Target, a transposase IS200-like domain-containing protein from Bacteroidota: MPVRFQHDQQPNSIYFVTFTCYKWLPLFRETNAYDAVYKWFDSLYRNNIYVTGYVIMPNHVHALLYFPQMPKSLNTIIGNAKRFLAYQIIRRLEEKKPLTCWIHCMPV

Starting antibody Fv, numbered sequentially along each chain: VH: EVQLVESGGGLVQPGGSLRLSCAASGYTFSYYSMNWVRQAPGKGLEWVGMIDPGDGKTRYNQKFKDRFTISVDKSKNTLYLQMNSLRAEDTAVYYCARDLTELLPGDLAYWGQGTLVTVSS VL: DIQMTQSPSSLSASVGDRVTITCRASKTIYDFLAWYQQKPGKAPKLLIYSADELQSGVPSRFSGSGSGTDFTLTISSLQPEDFATYYCQQPIFLPSTFGQGTKVEIK

The two are predicted to dock like this:
């Protein structure tokens, strides 16, 4: 965790993050997973990380994150966010279309 | 420190009902999803269901959906499992378990010691 | 439901041996795979999450690997306290499912 132990502990740091769906598929739209993005933002606020700007597109999310104080675990925080959003999308896709029904009900 | 304590297990006849409790302490209850997992004697682990404490939304193993109900009482930091129409195959140790993080549900980092439910005539 | 199949069902090994347990999912679960240790009369203990992330307080001799459908738990140098049953779990598709378990016996 080199950044968190360096003298680069500047207050008021801003980071730009992007989460892109697999193959640019519009999975946020297809799963209506926009509420999951806001749940992630709420978790950031509870940890004193503020979203100063964002866009949620059908196939990706951009967010500008403001850190009043740089956390020790930035890479973990970002990694868990990516995994959380992926988890929500995948789970909603599975709930929408059970694989067994798809195989038998769709002759493609 | 995170502590989970199950209670309410015991002997019940087939067709009966039982309500299990899981008292939680050492963390902000509403921030983490809670799960029920069971283990029949000498058998493996079986996920029963979960509840998101933020919106109260539940998810069930469909095998139990019509017979088991998961709920919470936020004022008491307590998770419940209401079990109805019990059968012999429901005999198991029932564990409550909390997710590892607020965001990544399903990785069960904290467990109670379990409470035994025996369904027998 | 996603079937999680562990191999072997049981094994015996000596202290200091490298032990490998495998877990296969019936469809891709990406890297959403956890490993648990359970000793007799005790609740399960989370060892590994997200296929390869070591839980806090777990000895570094434990490691996980794999993605997609095939996953491995490795104990690099088996210790007497590692006698237990090990379970894999996928948490991403409902219902969440566990493997049938692998019993590890020392000696």
């Amino acid at each position: 965790m080199p950044v968190r132990f360096q003298h680069d502990q500047q207050p008021n740091s801003i980071y730009f993050v992007t989460f892109t769906c697999y193959k640019w598929l519009p999975l946020f739209r297809e799963t209506n997973a926009y509420d999951a993005v806001y749940k992630w933002f709420d978790s950031l606020y509870r940890n004193n990380i503020y979203v100063t700007g964002y866009v949620i597109m059908p196939n990706h999310v951009h967010a500008l994150l403001y850190f009043p104080q740089m956390p020790k675990s930035l890479n973990t925080i970002i990694g868990n966010a990516k995994r959380f959003l992926a988890y929500q999308i995948i789970r909603r896709l599975e709930e929408k279309k059970p694989l067994t029904c798809w195989i038998h009900c769709m002759p493609v | 420190e995170v502590q989970l304590v199950e209670s309410g297990g015991g002997l019940v006849q087939p067709g009966g009902s039982l309500r299990l409790s899981c008292a939680a302490s050492g963390y902000t209850f509403s921030y983490y999803s809670m799960n029920w997992v069971r283990q029949a004697p000498g058998k493996g682990l079986e996920w029963v269901g979960m509840i998101d404490p933020g919106d109260g939304k539940t998810r069930y193993n469909q095998k139990f959906k019509d017979r088991f109900t998961i709920s919470v009482d936020k004022s008491k930091n307590t998770l419940y499992l209401q079990m109805n129409s019990l059968r012999a195959e429901d005999t198991a140790v029932y564990y409550c378990a909390r997710d590892l993080t607020e965001l990544l549900p399903g990785d069960l980092a904290y467990w109670g010691q379990g409470t035994l439910v025996t369904v027998s005539s | 439901d996603i079937q999680m199949t562990q191999s072997p069902s049981s094994l015996s090994a000596s202290v200091g041996d490298r032990v490998t347990i495998t877990c296969r999912a019936s469809k891709t679960i990406y890297d959403f795979l956890a490993w648990y240790q359970q000793k007799p009369g005790k609740a399960p203990k989370l060892l590994i999450y997200s296929a390869d992330e070591l839980q806090s307080g777990v000895p570094s001799r434990f490691s996980g690997s794999g993605s997609g459908t095939d996953f491995t738990l490795t104990i690099s140098s088996l210790q007497p306290e590692d006698f237990a049953t090990y379970y894999c779990q996928q948490p991403i598709f409902l219902p969440s499912t566990f493997g049938q378990g692998t019993k590890v016996e020392i000696k």

Nothing here has been measured; all structures and effects on binding are a model's predictions.

## Candidate 1: light P91Y

Light Pro91, in CDR-L3, only grazes target Tyr87. Is the P91Y variant predicted to bind more tightly than the starting design?

Result: Yes, it is predicted to bind more tightly, and it becomes the current lead. Tyrosine also just grazes target Tyr87, but neighbouring light Ile92 gains contact with target Arg91. The benefit may be indirect, with the loop settling differently once proline is gone.

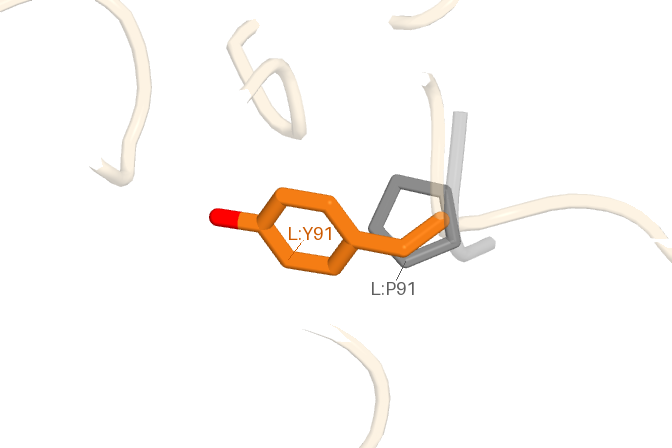
Light P91Y, with the old side chain gray and the new one orange; target residues, blue in close-ups, are too distant to appear here. Only one of the repeated predictions is pictured each time, with dashes for its possible hydrogen bonds; the text follows the consensus of the predictions, so the two can differ.

## Candidate 2: light S96F

Light Ser96, in CDR-L3, has no stable contact with the target. Is S96F predicted to bind more strongly than the current lead?

Result: No, it appears comparable, and serine stays. Phenylalanine does not engage the target either. A salt bridge from light Glu53 to target Arg83 disappears at no evident cost, suggesting that it contributes little.

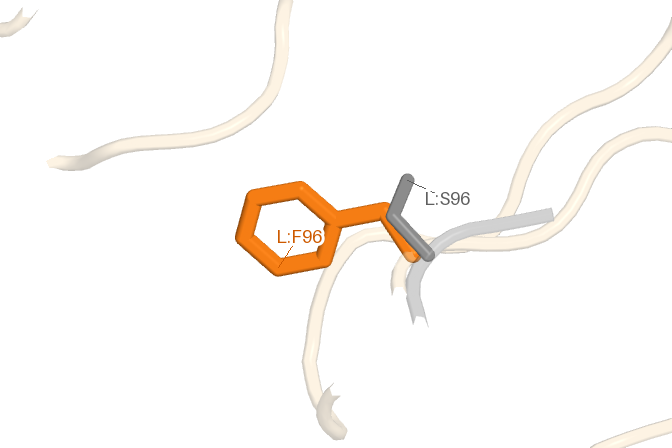
Light S96F, with no target residue near enough to draw.

## Candidate 3: light S50Q

Light Ser50, in CDR-L2, lies against target Arg83 and hydrogen-bonds to it. What does S50Q do to predicted affinity?

Result: It leaves it alone, so the current lead stands. Glutamine makes both of the same contacts, and light Glu53 now also rests against target Arg83. Either polar side chain seems able to do this job.

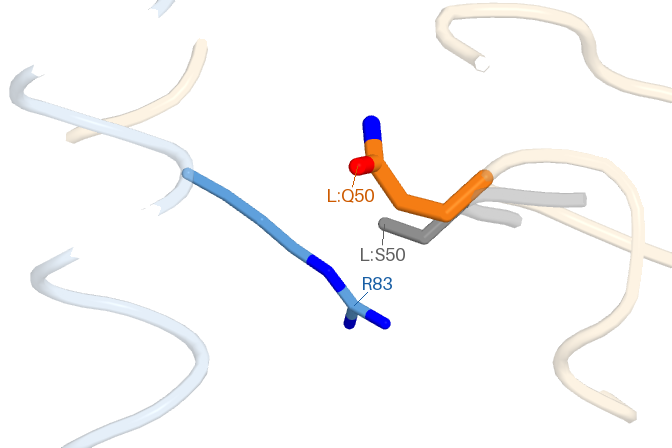
Light S50Q beside target Arg83.

## Candidate 4: heavy L103R + L104R

In CDR-H3, heavy Leu103 nestles against target Lys39, Trp40, Ser43 and Phe84, while heavy Leu104 meets target Tyr87. Is L103R + L104R positive, negative or null for predicted affinity?

Result: Strongly negative, most likely, and both leucines stay. The variant cannot be placed on the target with confidence, so its contacts are unknown. Two positive charges probably suit this aromatic surface poorly, especially with target Lys39 and Arg83 nearby, though the blame cannot be divided between the substitutions.

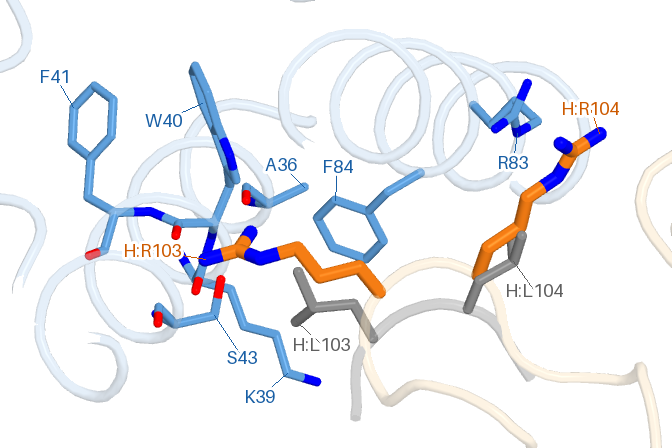
Heavy L103R + L104R laid onto the earlier pose, near target Lys39, Trp40, Ser43, Arg83 and Phe84.

## Candidate 5: heavy R59Y

Heavy Arg59, in CDR-H2, sits close to another positive charge, target Arg91. Going by predicted binding, should R59Y be kept or tossed?

Result: Either would do, since modelled binding is unaffected; arginine stays. Tyrosine removes the pairing of like charges but makes no lasting contact with the target. Any repulsion may be mild, or offset by something else arginine provides.

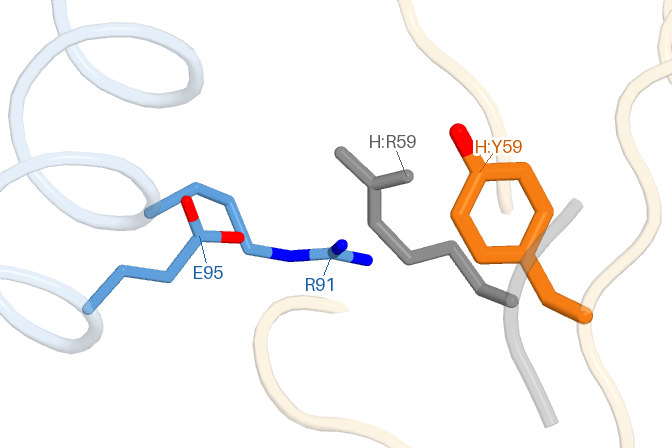
Heavy R59Y with target Arg91 and Glu95.

## Candidate 6: heavy L104V + light Y91F

Heavy Leu104 rests on target Tyr87, which light Tyr91 only brushes. Is heavy L104V + light Y91F expected to bind more tightly than the current lead?

Result: No, predicted binding is essentially unchanged, and neither substitution is adopted. Valine lies against target Arg83 and Phe84, while phenylalanine still brushes target Tyr87. Unless opposite effects cancel, a smaller hydrophobic residue suffices at heavy 104 and the hydroxyl at light 91 is dispensable.

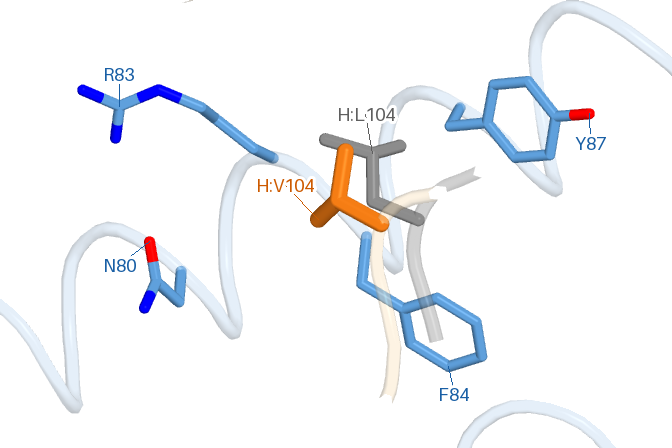
Heavy L104V with target Asn80, Arg83, Phe84 and Tyr87.

## Candidate 7: heavy P105V

Heavy Pro105, in CDR-H3, sits against target Tyr87. Is the P105V variant predicted to bind more strongly?

Result: No, it appears comparable, and proline remains. Valine only skims target Tyr87, so close packing from this position seems unnecessary, perhaps because other binder residues also cover that ring.

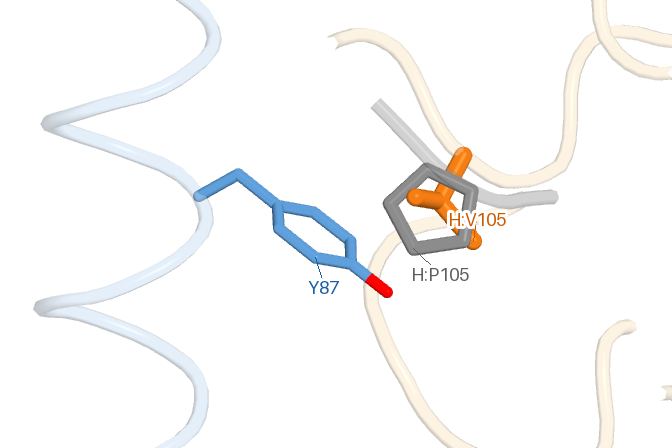
Heavy P105V beside target Tyr87.

## Candidate 8: heavy D52E

Heavy Asp52, in CDR-H2, forms a salt bridge with target Lys39. How does D52E affect computed affinity?

Result: It leaves it about where it is, and aspartate stays. The longer glutamate retains the charge but loses the bridge. That pairing probably adds little, as is common when water competes for charged groups.

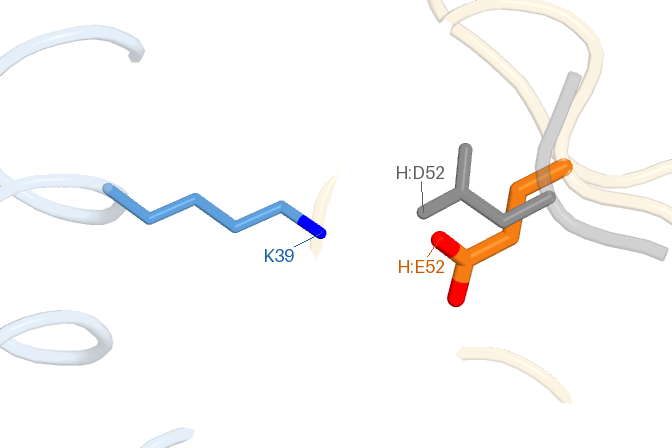
Heavy D52E with target Lys39.

## Candidate 9: light L94Y

Light Leu94, in CDR-L3, leans on target Arg91. Does L94Y rate as positive, negative or null for predicted affinity?

Result: Null, most likely, so the current lead is unchanged. Tyrosine gives up the contact with target Arg91 and hydrogen-bonds to target Tyr87 instead. This looks like an exchange of interactions of similar worth.

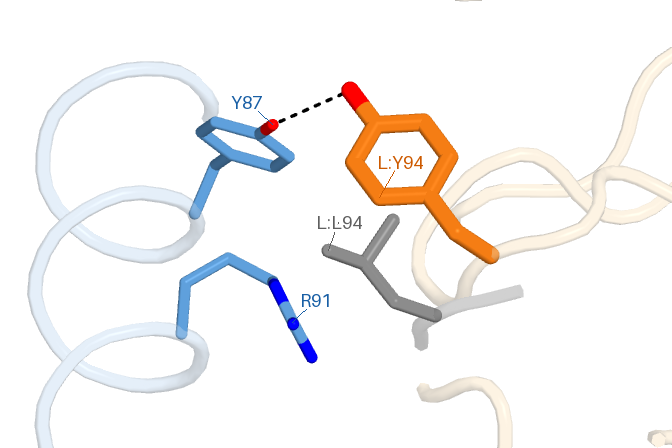
Light L94Y with target Tyr87 and Arg91.

## Candidate 10: light Y30S + F32M

In CDR-L1, light Tyr30 contacts target Ile90, and light Phe32 contacts target Tyr87. On predicted binding, is Y30S + F32M one to keep or toss?

Result: Toss; modelled binding worsens. The binder shifts, with serine touching target Met106 and hydrogen-bonding to the backbone of target Pro107, and methionine meeting target Arg83. Light Phe93 picks up target Trp102 and Met106, while light Ile92 gains a backbone hydrogen bond to target Arg91 but leaves target Tyr87. Salt bridges from light Lys27 to target Glu94 and from light Glu53 to target Arg83 are lost. The new contacts apparently fail to make up for the original aromatic packing, although neither substitution is isolated here.

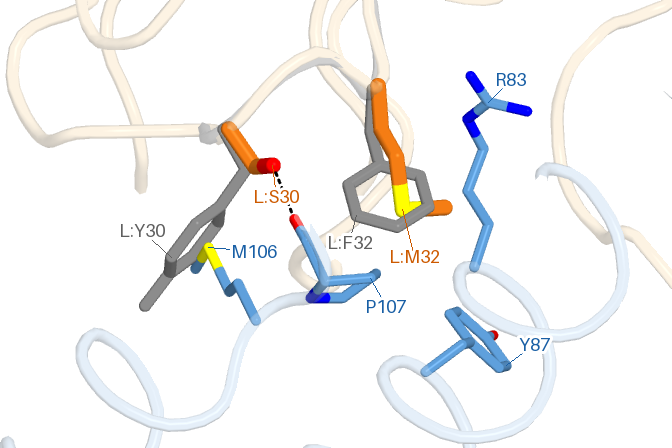
Light Y30S + F32M, with the old binder laid onto the new pose, near target Arg83, Tyr87, Met106 and Pro107.

## Candidate 11: light F32I

Light Phe32 sets its ring against target Tyr87. With F32I alone, is the binder predicted to hold the target more tightly than the current lead does?

Result: No, predicted binding is weaker, and phenylalanine stays. Isoleucine finds no stable contact, light Ile92 loses its packing against target Arg91, and the bridge from light Glu53 to target Arg83 breaks. Candidate 2 loses that bridge harmlessly, so the missing ring and lost packing are the likelier causes.

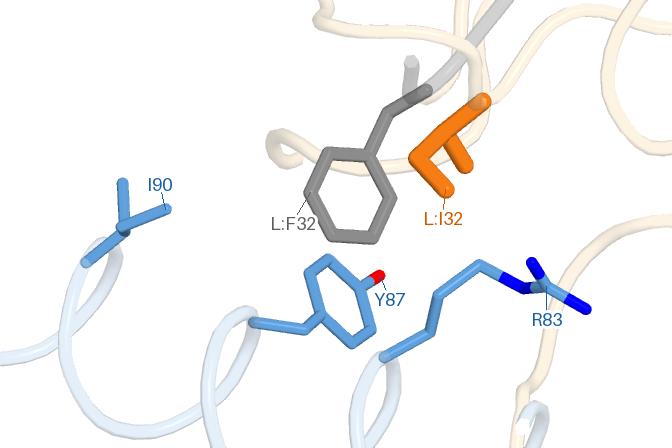
Light F32I with target Arg83, Tyr87 and Ile90.

## Candidate 12: light I92V

Light Ile92, in CDR-L3, touches target Tyr87, Ile90 and Arg91. Is I92V predicted to strengthen binding?

Result: No, it appears comparable, and isoleucine is retained. The shorter valine still reaches target Tyr87 and Ile90 but not Arg91. Packing against that arginine therefore seems minor, and is unlikely by itself to explain the gain in candidate 1.

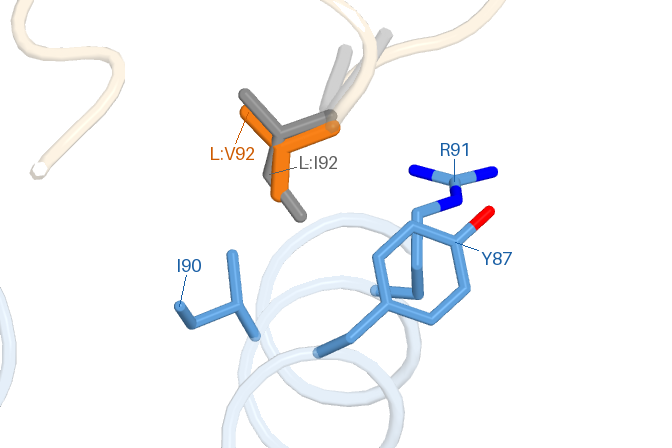
Light I92V with target Tyr87, Ile90 and Arg91.

## Candidate 13: heavy D99A + light Y91T

Heavy Asp99, in CDR-H3, has no persistent target contact, and light Tyr91 just grazes target Tyr87. What does heavy D99A + light Y91T do to predicted affinity?

Result: It raises it, and the pair is carried into the current lead. Alanine and threonine engage the target no more than their predecessors, but heavy Leu104 gains contact with target Phe84. The neighbouring loops may settle into a better shape. Direct contacts at the substituted positions do not explain the gain, and neither substitution can be credited alone.

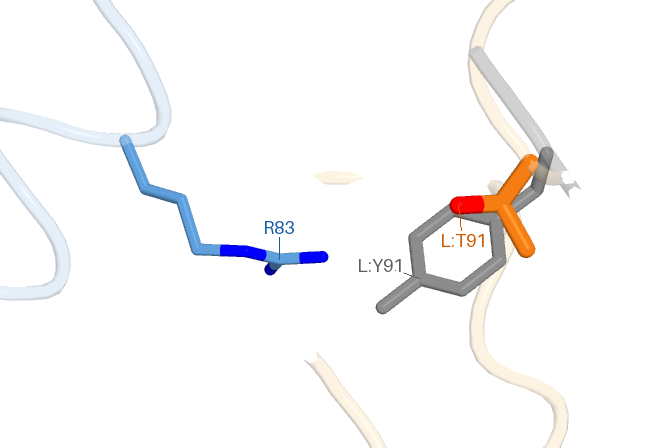
Light Y91T with target Arg83.

## Candidate 14: heavy L103F

Heavy Leu103 still fits against target Lys39, Trp40, Ser43 and Phe84. Is L103F positive, negative or null for modelled affinity?

Result: Negative by a large margin, most likely, so leucine stays. Phenylalanine keeps target Ser43 and Phe84 but loses Lys39 and Trp40. Being hydrophobic is apparently not enough, and the site probably suits a branched leucine better than a broad, flat ring.

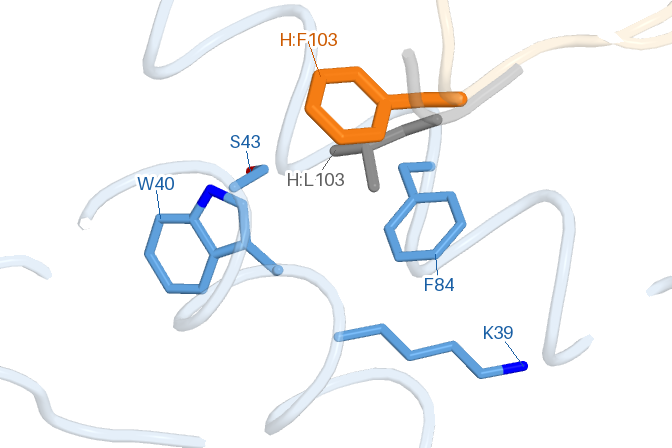
Heavy L103F with target Lys39, Trp40, Ser43 and Phe84.

## Candidate 15: heavy L104G

In the current lead, heavy Leu104 lies across target Arg83, Phe84 and Tyr87. Do the predictions say to keep or toss L104G?

Result: Toss; computed binding worsens. Glycine scarcely reaches target Phe84 and Tyr87. Heavy Pro105 gains contact with target Arg83, but light Ser50 stops packing there and heavy Leu103 loses target Trp40. Removing the side chain probably both leaves a gap and loosens the loop.

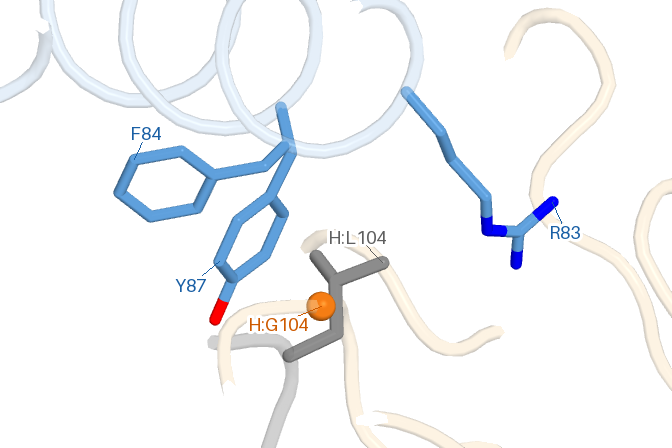
Heavy L104G with target Arg83, Phe84 and Tyr87.

## Candidate 16: heavy R59W

Heavy Arg59 remains near the like-charged target Arg91. Is the R59W variant expected to bind more tightly than the current lead?

Result: No, predicted binding is essentially unchanged, and arginine stays. Tryptophan makes only glancing contact with target Arg91. As with tyrosine, trading this charge for a ring seems to offer no net benefit.

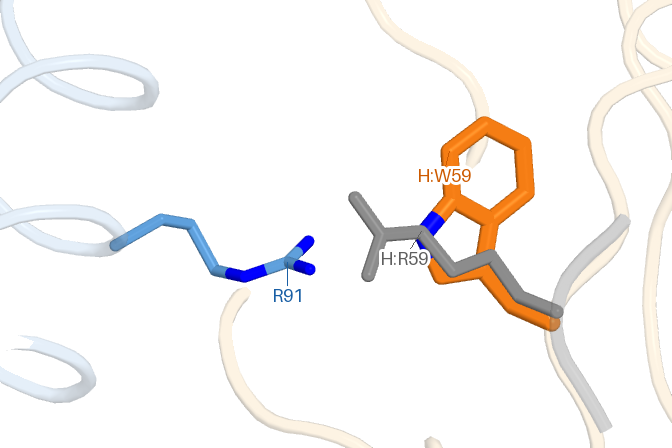
Heavy R59W beside target Arg91.

## Candidate 17: light L94D

Light Leu94 presents a nonpolar side chain to target Arg91. Is the L94D variant predicted to bind more strongly?

Result: Yes, it appears to bind more strongly in the model, and it becomes the current lead. Aspartate forms a salt bridge with target Arg91, and heavy Arg59 gains a hydrogen bond to target Tyr87. A negative charge probably complements the target arginine as neither leucine nor tyrosine can, and may also ease its proximity to heavy Arg59.

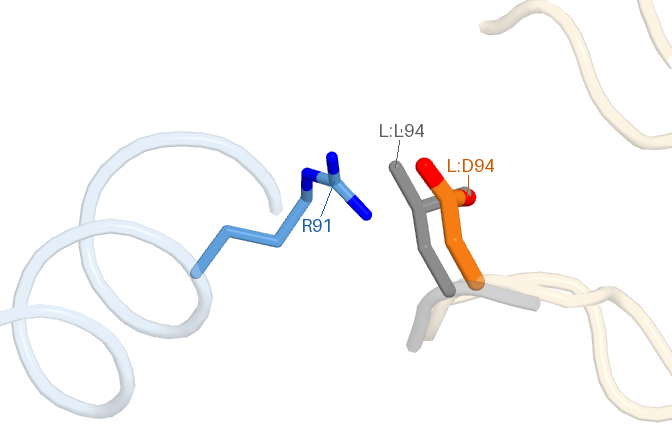
Light L94D beside target Arg91.

## Candidate 18: heavy T101L + D107E

In CDR-H3, heavy Thr101 brushes target Asn80, and heavy Asp107 has no stable target contact. What does T101L + D107E do to expected affinity?

Result: It leaves it alone, and the pair is not adopted. Leucine settles against target Asn80, and glutamate forms a salt bridge with target Arg83. The added contacts do not explain the flat outcome, though the cost of shedding water and ordering longer side chains may offset them.

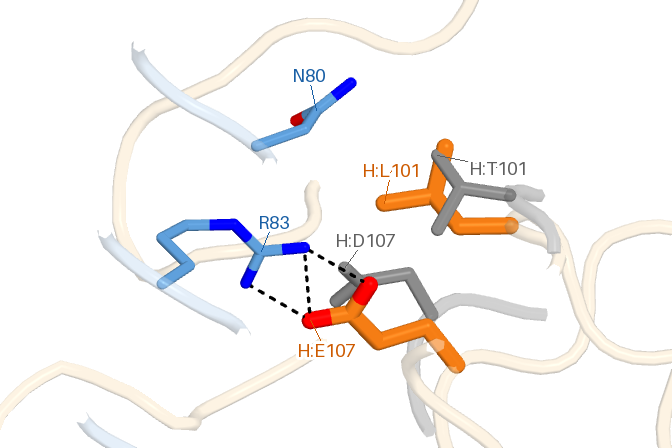
Heavy T101L + D107E with target Asn80 and Arg83.

## What the predictions favor

The best design overall is candidate 17: VH: EVQLVESGGGLVQPGGSLRLSCAASGYTFSYYSMNWVRQAPGKGLEWVGMIDPGDGKTRYNQKFKDRFTISVDKSKNTLYLQMNSLRAEDTAVYYCARALTELLPGDLAYWGQGTLVTVSS VL: DIQMTQSPSSLSASVGDRVTITCRASKTIYDFLAWYQQKPGKAPKLLIYSADELQSGVPSRFSGSGSGTDFTLTISSLQPEDFATYYCQQTIFDPSTFGQGTKVEIK

It differs from the start by heavy D99A and light P91T + L94D. Its predicted binding is far better than the starting design's, with moderate confidence in the modelled interface.

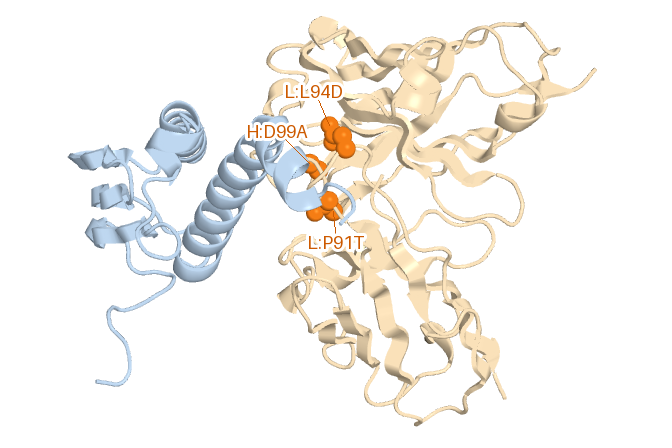
The final complex, with the target pale blue, the binder pale orange and side chains that differ from the start shown as orange spheres.

The predictions favor a binder that covers the aromatic residues on the target's helices with closely fitting hydrophobic side chains. Heavy 103 does best as leucine, against target Lys39, Trp40, Ser43 and Phe84. Heavy 104 calls for an aliphatic side chain over target Arg83, Phe84 and Tyr87, leucine or possibly valine. Light 32 prefers an aromatic ring against target Tyr87, while light 92 accepts isoleucine or valine beside target Tyr87 and Ile90.

Around this core, the predictions favor aspartate at light 94, facing target Arg91. They also favor alanine at heavy 99 together with threonine at light 91, perhaps for loop shape. The substitutions tried at heavy 52, 59 and 105 and at light 50 and 96 make little difference, as do the extra contacts from heavy 101 and 107. The changes to avoid are arginines together at heavy 103 and 104, phenylalanine at heavy 103, glycine at heavy 104 and loss of the ring at light 32.